# Designing a minibinder for an ECF sigma factor

A lone tryptophan marks one end of a mostly helical site on the target, an RNA polymerase sigma-70 factor of the ECF subfamily from Bacillota.

Target sequence: MDNGASSYHRFLSGDKNGLEEIIRFYSDSLTLYICTLVGNMDDAREVMTETFVELYVKQPKYSGKSTFKTWLYSIARHIAYDFLKHKNKYTALSVDELKDLPSKSDLEKELDNKDEKEQLYHAIDKLKPEYRQVIYLIYIEGFSNTETADIMKKSKKQTGELLYRAKKALKKILEKEDGGYERSL

Starting binder, with two helices in 64 residues: MSFFDFDGDDDDKDEEYDEAREAMREFRKAYEEEMKESGDDDSSFFSDTELLLLFLDWYRELKK

Structure prediction before any mutation:
């Protein structure tokens, strides 16, 4: 399975069912990924729909240099940041404050299946958006470090360093939440 | 293309995209208002995926 590349090529050739296949396959997972960036599900759903509206209208060429899934996620990431930029335009926030503006995400509600995992997802929701994003892409979606670097527009080295810091920040949150309740590194 | 395969010369498509996403916002808003009017139905009609697909079908017919 090529993760939607053939469906997209059929869409570009005039078969509207091609894009429908992609939307049905990716809309839920893409929404959850976007939620790591924008911090709530209503905003995440809006960005998810805008992502597919962009594919419909602009019909960007897919070169095949990355997997279709990676390419799609990089588009969604770009639209998410544009969304956040417009949402906070009149508050005069810095770029760093903009990235931190969503202080809590709805991701916990969508992924919470067990009591012990509830604490982990709660802690993930407290991370800065870039930290949530890299944790989600690698551990929840299973992207490689190389694919994650491509999505986030970073080098492999930068992605590895980001992941290290994200895990360290997560550990600190877990320690503070339960007064030293630390399971392991 | 490494990041996007967008052509920088497609300013008309950028404008069409802005119009389309505004239309989708209004489409979804009208749907959500109609569901509030119904009051008690929280799972009955369209998922987010299905609403998007319905919008795209409608938008395609509109642009013909």
């Amino acid at each position: 399975m090529d993760n939607g590349a053939s469906s997209y090529h059929r869409f570009l050739s005039g078969d509207k069912n091609g894009l429908e296949e992609i939307i049905r396959f990716y809309s839920d997972s893409l929404t959850l990924y976007i939620c790591t960036l924008v911090g709530n599900m209503d905003d995440a759903r809006e960005v998810m729909t805008e992502t597919f509206v962009e594919l419909y209208v602009k019909q960007p060429k897919y070169s095949g240099k990355s997997t279709f899934k990676t390419w799609l996620y990089s588009i969604a990431r770009h639209i998410a940041y544009d969304f956040l930029k417009h949402k906070n335009k009149y508050t005069a926030l810095s770029v760093d404050e903009l990235k931190d503006l969503p202080s809590k995400s709805d991701l916990e509600k969508e992924l919470d299946n067990k009591d012990e995992k509830e604490q982990l997802y709660h802690a993930i929701d407290k991370l800065k958006p870039e930290y949530r994003q890299v944790i989600y892409l690698i551990y929840i979606e299973g992207f490689s470090n190389t694919e994650t670097a491509d999505i986030m527009k970073k080098s492999k080295k930068q992605t590895g360093e980001l992941l290290y810091r994200a895990k360290k920040a997560l550990k600190k949150i877990l320690e503070k939440e339960d007064g030293g309740y630390e399971r392991s590194l | 293309m490494s990041f996007f395969d967008f052509d920088g010369d497609d300013d008309d498509k950028d404008e069409e995209y802005d119009e389309a996403r505004e239309a989708m916002r209004e489409f979804r808003k009208a749907y959500e208002e109609e569901m509030k009017e119904s009051g008690d139905d929280d799972s009955s009609f369209f998922s987010d995926t299905e609403l998007l697909l319905l919008f795209l079908d409608w938008y395609r017919e509109l642009k013909k």

All structures and binding outcomes here are computed predictions, with no laboratory measurement behind them. Each candidate makes replacements in the current lead, the best binder so far.

## 1. What does Phe4Tyr do?

Phe4, in the binder's opening loop, rests against target Ile75 and His78. The candidate ranks level with the starting design, which stays. Tyrosine keeps only the His78 contact, and its hydroxyl finds no evident partner.

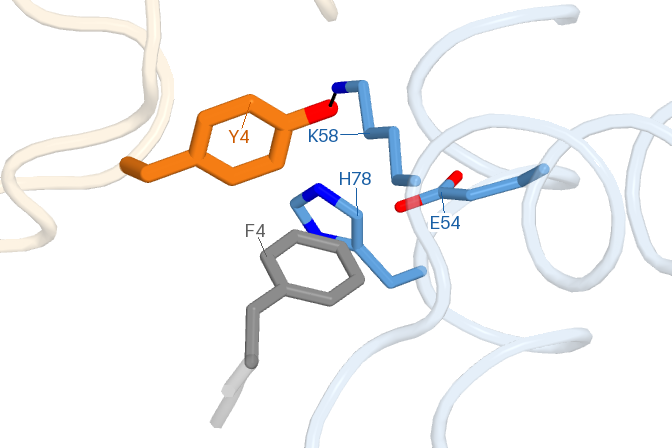
Phe4Tyr near target Glu54, Lys58 and His78, with the old side chain gray, the new one orange and target residues blue. In every panel, a dashed line is a polar contact in that particular model; a bond that most other predictions lack is treated as absent in the text.

## 2. How do Phe3Asp, Phe4Ser, Arg28His and Asp57Tyr fare together?

Both loop phenylalanines touch target His78, and Phe4 also meets Ile75. On the helices, Arg28 grazes target Asp42 and Glu46, and Asp57 grazes Lys16. This candidate ranks far lower and cannot be placed reliably. Losing both nonpolar rings may matter, though no replacement is isolated.

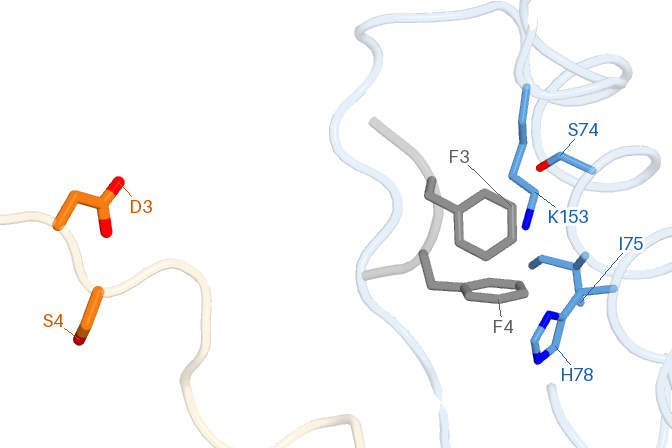
Phe3Asp and Phe4Ser near target Ser74, Ile75 and His78.

## 3. What comes of Asp5Asn, Arg28Trp, Leu53Tyr and Arg60Leu?

Loop residue Asp5 touches target Lys61, while Arg28 brushes Asp42 and Glu46. In the second helix, Leu53 meets target Glu20, Ile23 and Arg24, and Arg60 meets Lys16. The set is predicted to weaken binding greatly. Its placement is uncertain, but the bulky rings may crowd the interface.

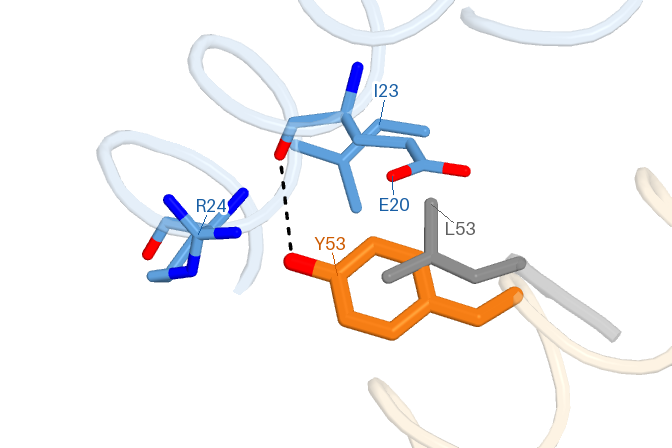
Leu53Tyr beside target Glu20, Ile23 and Arg24.

## 4. What about Phe3Leu?

The binder's Phe3 lies against target His78. The ranking hardly moves. Leucine only skims target Trp71 and Ser74, suggesting that this ring is dispensable.

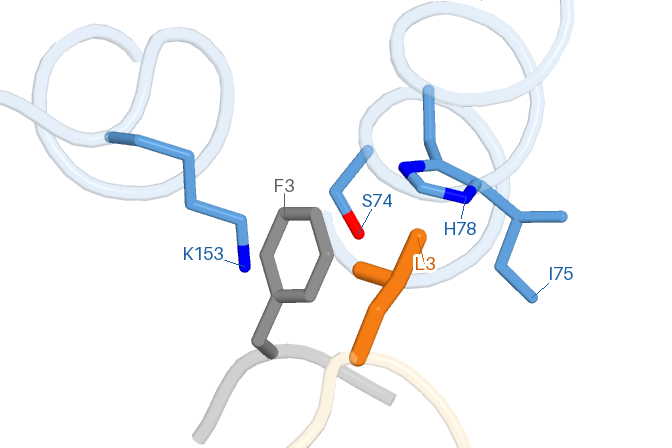
Phe3Leu near target Ser74, Ile75 and His78.

## 5. What follows from Met1Asp?

Met1, at the binder's tip, has no lasting target contact. Predicted binding is essentially unchanged. Aspartate finds no partner either, which probably makes its charge unimportant.

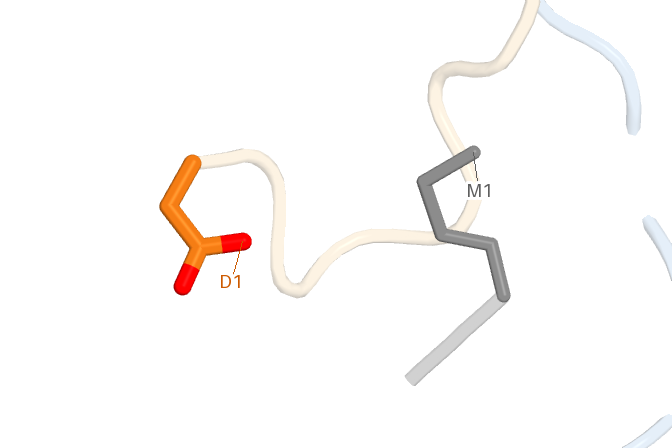
Met1Asp, with no target residue close enough to draw.

## 6. How does Thr49Tyr fare?

Thr49, in the binder's second helix, hydrogen-bonds to target Ser27 and touches Ile23 and Arg24. The candidate ranks lower. Tyrosine retains only the Arg24 contact, probably because its ring holds the hydroxyl too far out to bond with Ser27.

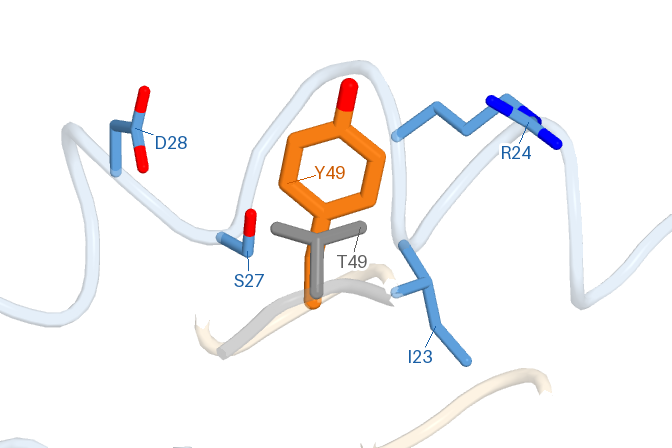
Thr49Tyr among target Ile23, Arg24, Ser27 and Asp28.

## 7. What happens with Phe6Tyr?

The binder's loop sets Phe6 against target Lys58 and Pro60. The result is a near tie with the current lead. Tyrosine hydrogen-bonds to target Glu54 and touches Pro60 and Ile75, apparently an even trade.

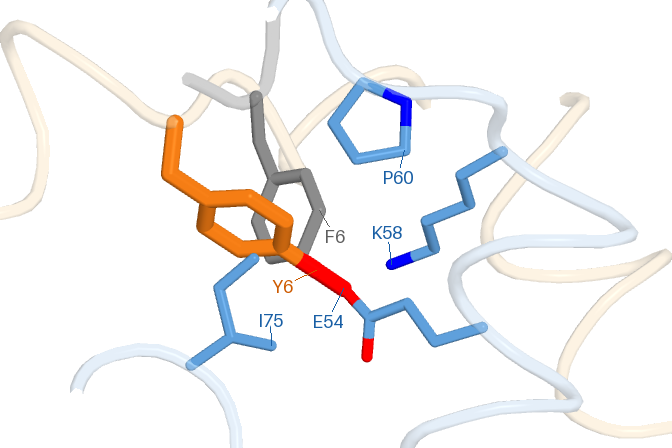
Phe6Tyr near target Glu54, Lys58, Pro60 and Ile75.

## 8. What do Glu16Asp, Leu52Phe, Leu53Gly and Tyr59Phe do?

First-helix Glu16 touches target Val57. In the second helix, Leu52 meets target Ile23, Thr49 and Phe52, Leu53 meets target Glu20, Ile23 and Arg24, and Tyr59 meets target Tyr56. The candidate ranks far lower, with no dependable arrangement. Phenylalanine may crowd the patch, while glycine removes packing surface and tends to loosen helices.

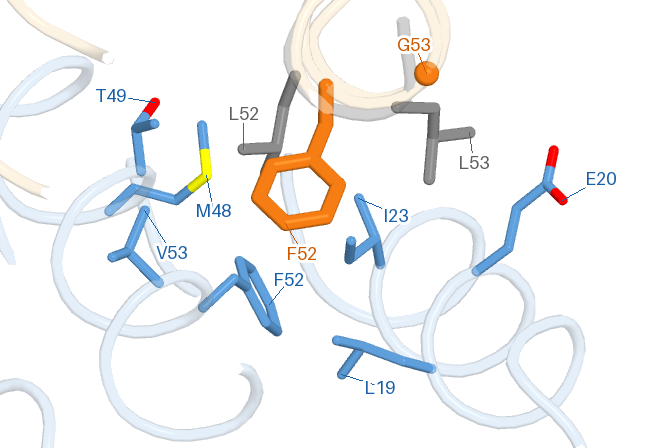
Leu52Phe and Leu53Gly near target Glu20, Ile23, Thr49 and Phe52.

## 9. Where do Asp5Trp, Glu16Leu, Ala20Tyr and Arg25Asn rank?

Asp5 touches target Lys61. Along the first helix, Glu16 meets target Val57, Ala20 grazes target Val53 and Val57, and Arg25 forms salt bridges with target Glu46 and Glu50. The combination ranks far lower, and its contacts are unresolved. Lost charge pairing or crowding at position 20 could contribute.

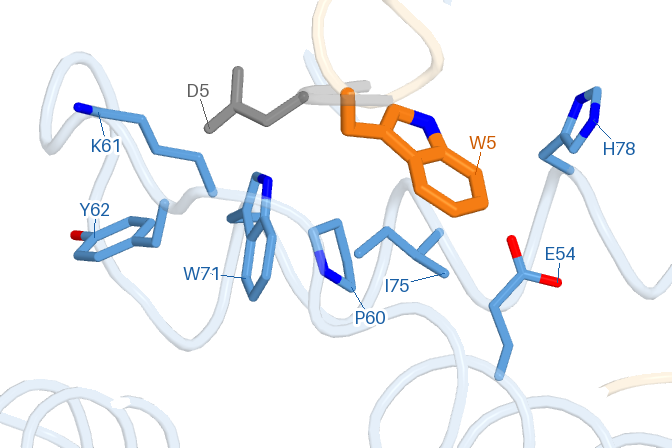
Asp5Trp near target Pro60, Lys61 and Trp71.

## 10. How about Lys13Leu, Ala20Leu, Leu52His and Leu56Tyr?

First-helix Lys13 touches target Lys58, and Ala20 brushes target Val53 and Val57. Leu52 sits on target Ile23, Thr49 and Phe52, and nearby Leu56 on target Tyr56. These replacements are predicted to weaken binding sharply. No trustworthy complex emerges, though polar histidine on a largely nonpolar patch is one suspect.

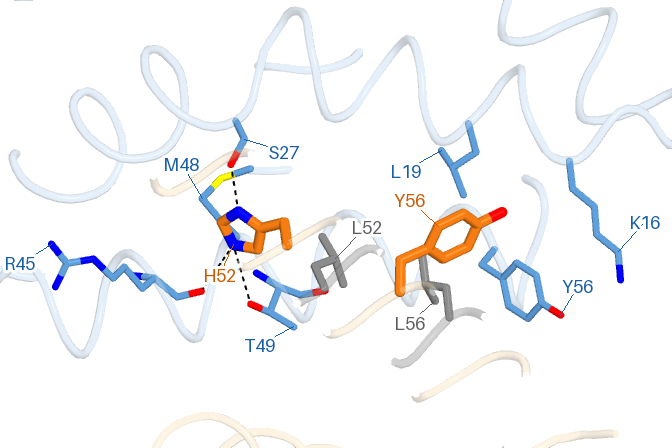
Leu52His and Leu56Tyr near target Leu19, Met48, Thr49 and Tyr56.

## 11. What does Phe6Met change?

The binder's Phe6 leans on target Lys58 and Pro60. The candidate ranks about the same. Methionine holds no steady contact, so the ring's packing seems to contribute little in this design.

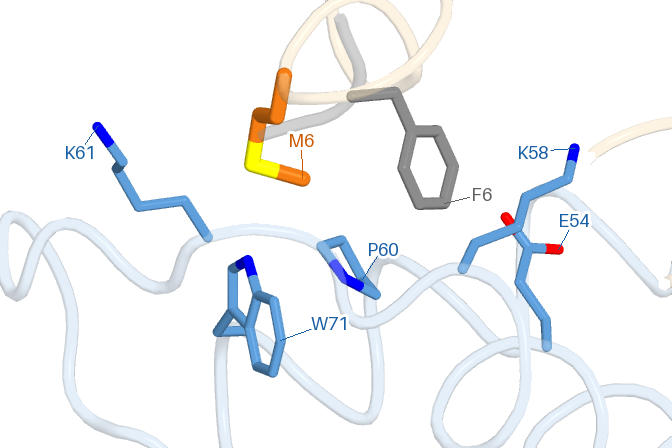
Phe6Met near target Glu54, Lys58 and Pro60.

## 12. What happens with Asp48Ala?

Asp48, in the binder's second helix, forms a salt bridge with target Arg45. The candidate ranks higher and becomes the current lead. Alanine still touches Arg45, while binder Thr49 shifts its packing from target Ile23 and Arg24 to Ser27. Alanine's preference for helices, or this reseating, may outweigh the lost bridge.

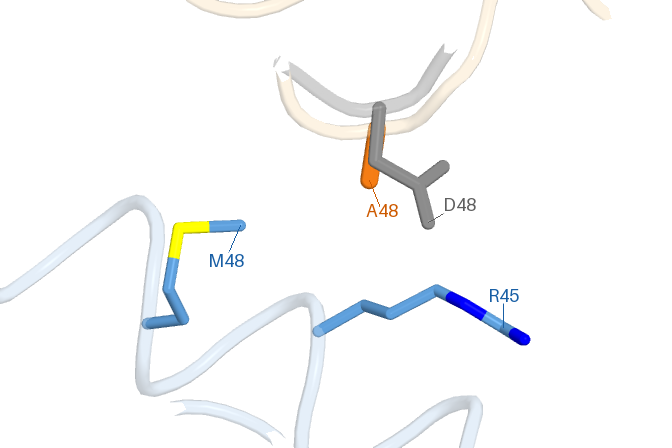
Asp48Ala beside target Arg45 and Met48.

## 13. How does Phe4Tyr fare in this background?

Binder Phe4 now contacts target Ser74, Ile75 and Lys153. The ranking holds steady, so the current lead stays. Tyrosine keeps those neighbors and hydrogen-bonds to Ser74, perhaps merely replacing a bond to water.

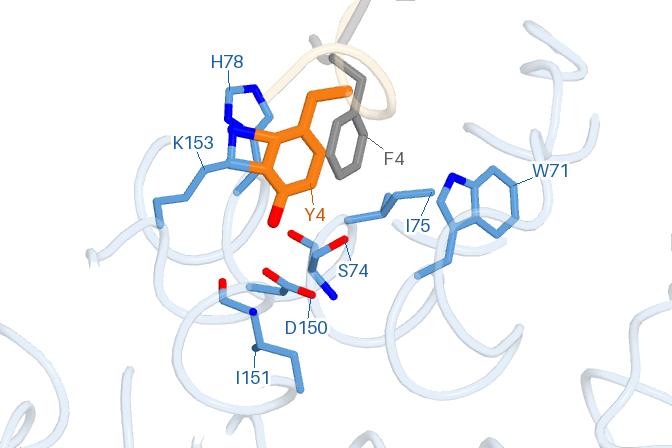
Phe4Tyr near target Ser74, Ile75 and Lys153.

## 14. What comes of Phe3Leu, Phe4Tyr, Asp14Arg and Arg21Met?

Phe3 touches target Ile75, His78 and Ile79, and Phe4 touches target Ser74, Ile75 and Lys153. First-helix Asp14 and Arg21 form salt bridges with target Lys58 and Glu50, respectively. The set is predicted to strengthen binding, and all four replacements are kept.

Leu3 makes a backbone hydrogen bond to target Trp71 and also meets Ser74 and Asp150. Tyr4 hydrogen-bonds to target Glu54 and nestles against Pro60, Trp71 and Ile75. Met21 lies on target Glu50 and Val53, while Arg14 scarcely reaches Lys58. New packing may repay the lost bridges. Both loop replacements are neutral alone in earlier candidates, and no single change can claim the gain.

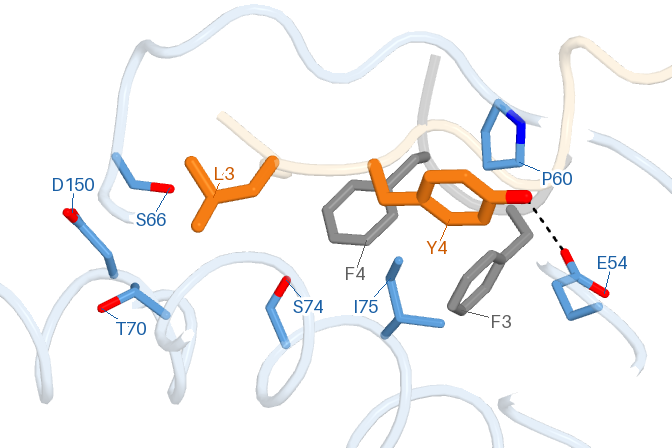
Phe3Leu and Phe4Tyr near target Glu54, Pro60, Ser74 and Asp150.

## 15. What does Ala23Leu do?

First-helix Ala23 has no regular target partner. The candidate ranks alongside the current lead and is set aside. Leucine finds no partner either. Binder Met21 gains target Thr49 while Tyr4 and Phe6 lose target Trp71 and Ile75, respectively, shifts that may cancel.

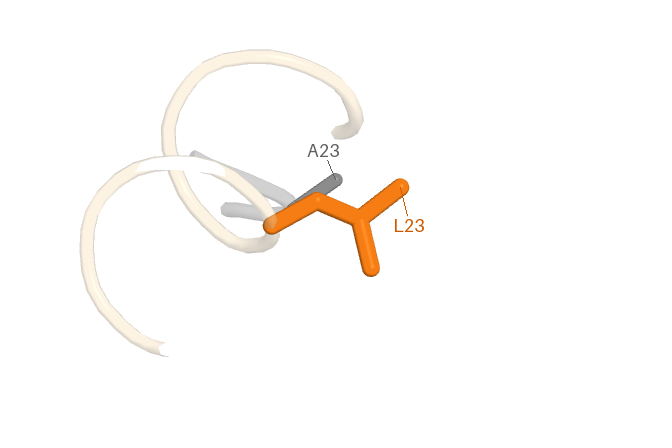
Ala23Leu, with no target residue within drawing range.

## 16. What follows from Asp9Ala?

Loop residue Asp9 pairs with target Lys58 but lies near the target's negative Glu54. Predicted binding barely changes, and aspartate stays. Alanine makes no stable contact, possibly shedding attraction and repulsion in similar measure.

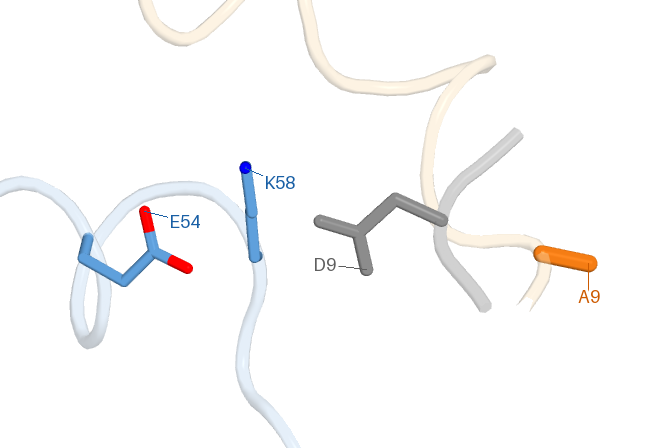
Asp9Ala near target Glu54 and Lys58.

## 17. How do Asp11Pro, Met24Gln, Asp40Ile and Phe46Leu fare?

In the first helix, Met24 touches target Thr49. Asp11 in that helix and Asp40 and Phe46 in the connecting loop lack steady target contacts. The candidate ranks higher and becomes the current lead. Gln24 still meets target Thr49, the other three remain unengaged, and binder Leu3 gains target Ser66. These contacts do not readily explain the improvement.

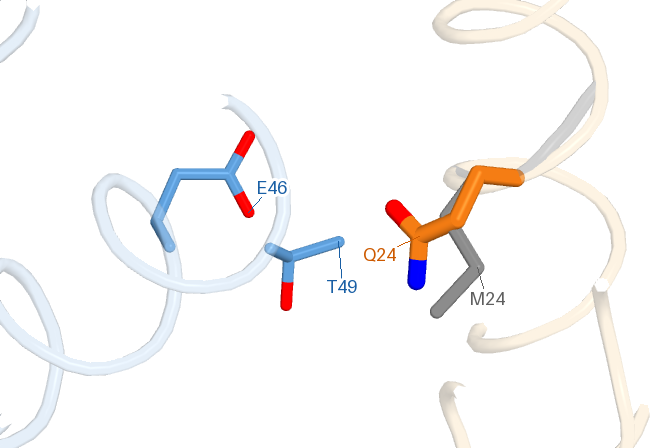
Met24Gln beside target Glu46 and Thr49.

## What does this target want from a binder?

Candidate 17 is the best overall and ranks far higher than the start. It carries Phe3Leu, Phe4Tyr, Asp11Pro, Asp14Arg, Arg21Met, Met24Gln, Asp40Ile, Phe46Leu and Asp48Ala.

Final sequence: MSLYDFDGDDPDKREEYDEAMEAQREFRKAYEEEMKESGIDDSSFLSATELLLLFLDWYRELKK

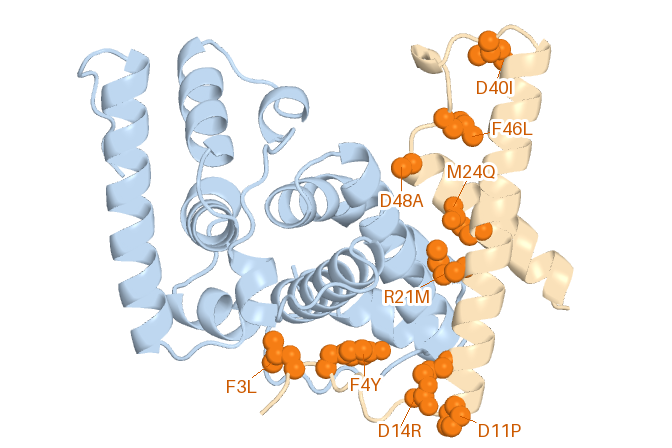
The final complex, with the target pale blue, the binder pale orange and side chains that differ from the start as orange spheres.

The predictions favor a nonpolar face on the binder's second helix, with Leu52, Leu53, Leu56 and Tyr59 covering target Ile23, Phe52 and Tyr56. Beside it they prefer alanine at 48 and a small hydroxyl side chain at 49 for target Ser27, the two preferences backed by single replacements.

In the favored first helix, Tyr17 and Met21 cover target Val53, while positive Arg25 and Arg28 pair with target Glu46. The opening loop tolerates several nonpolar or aromatic side chains, and the best design sets Leu3 and Tyr4 against target Trp71.

The predictions disfavor tyrosine at binder position 49. They also caution against making both 3 and 4 polar, enlarging Ala20 or disturbing the second helix's leucines, although those warnings rest on combined replacements.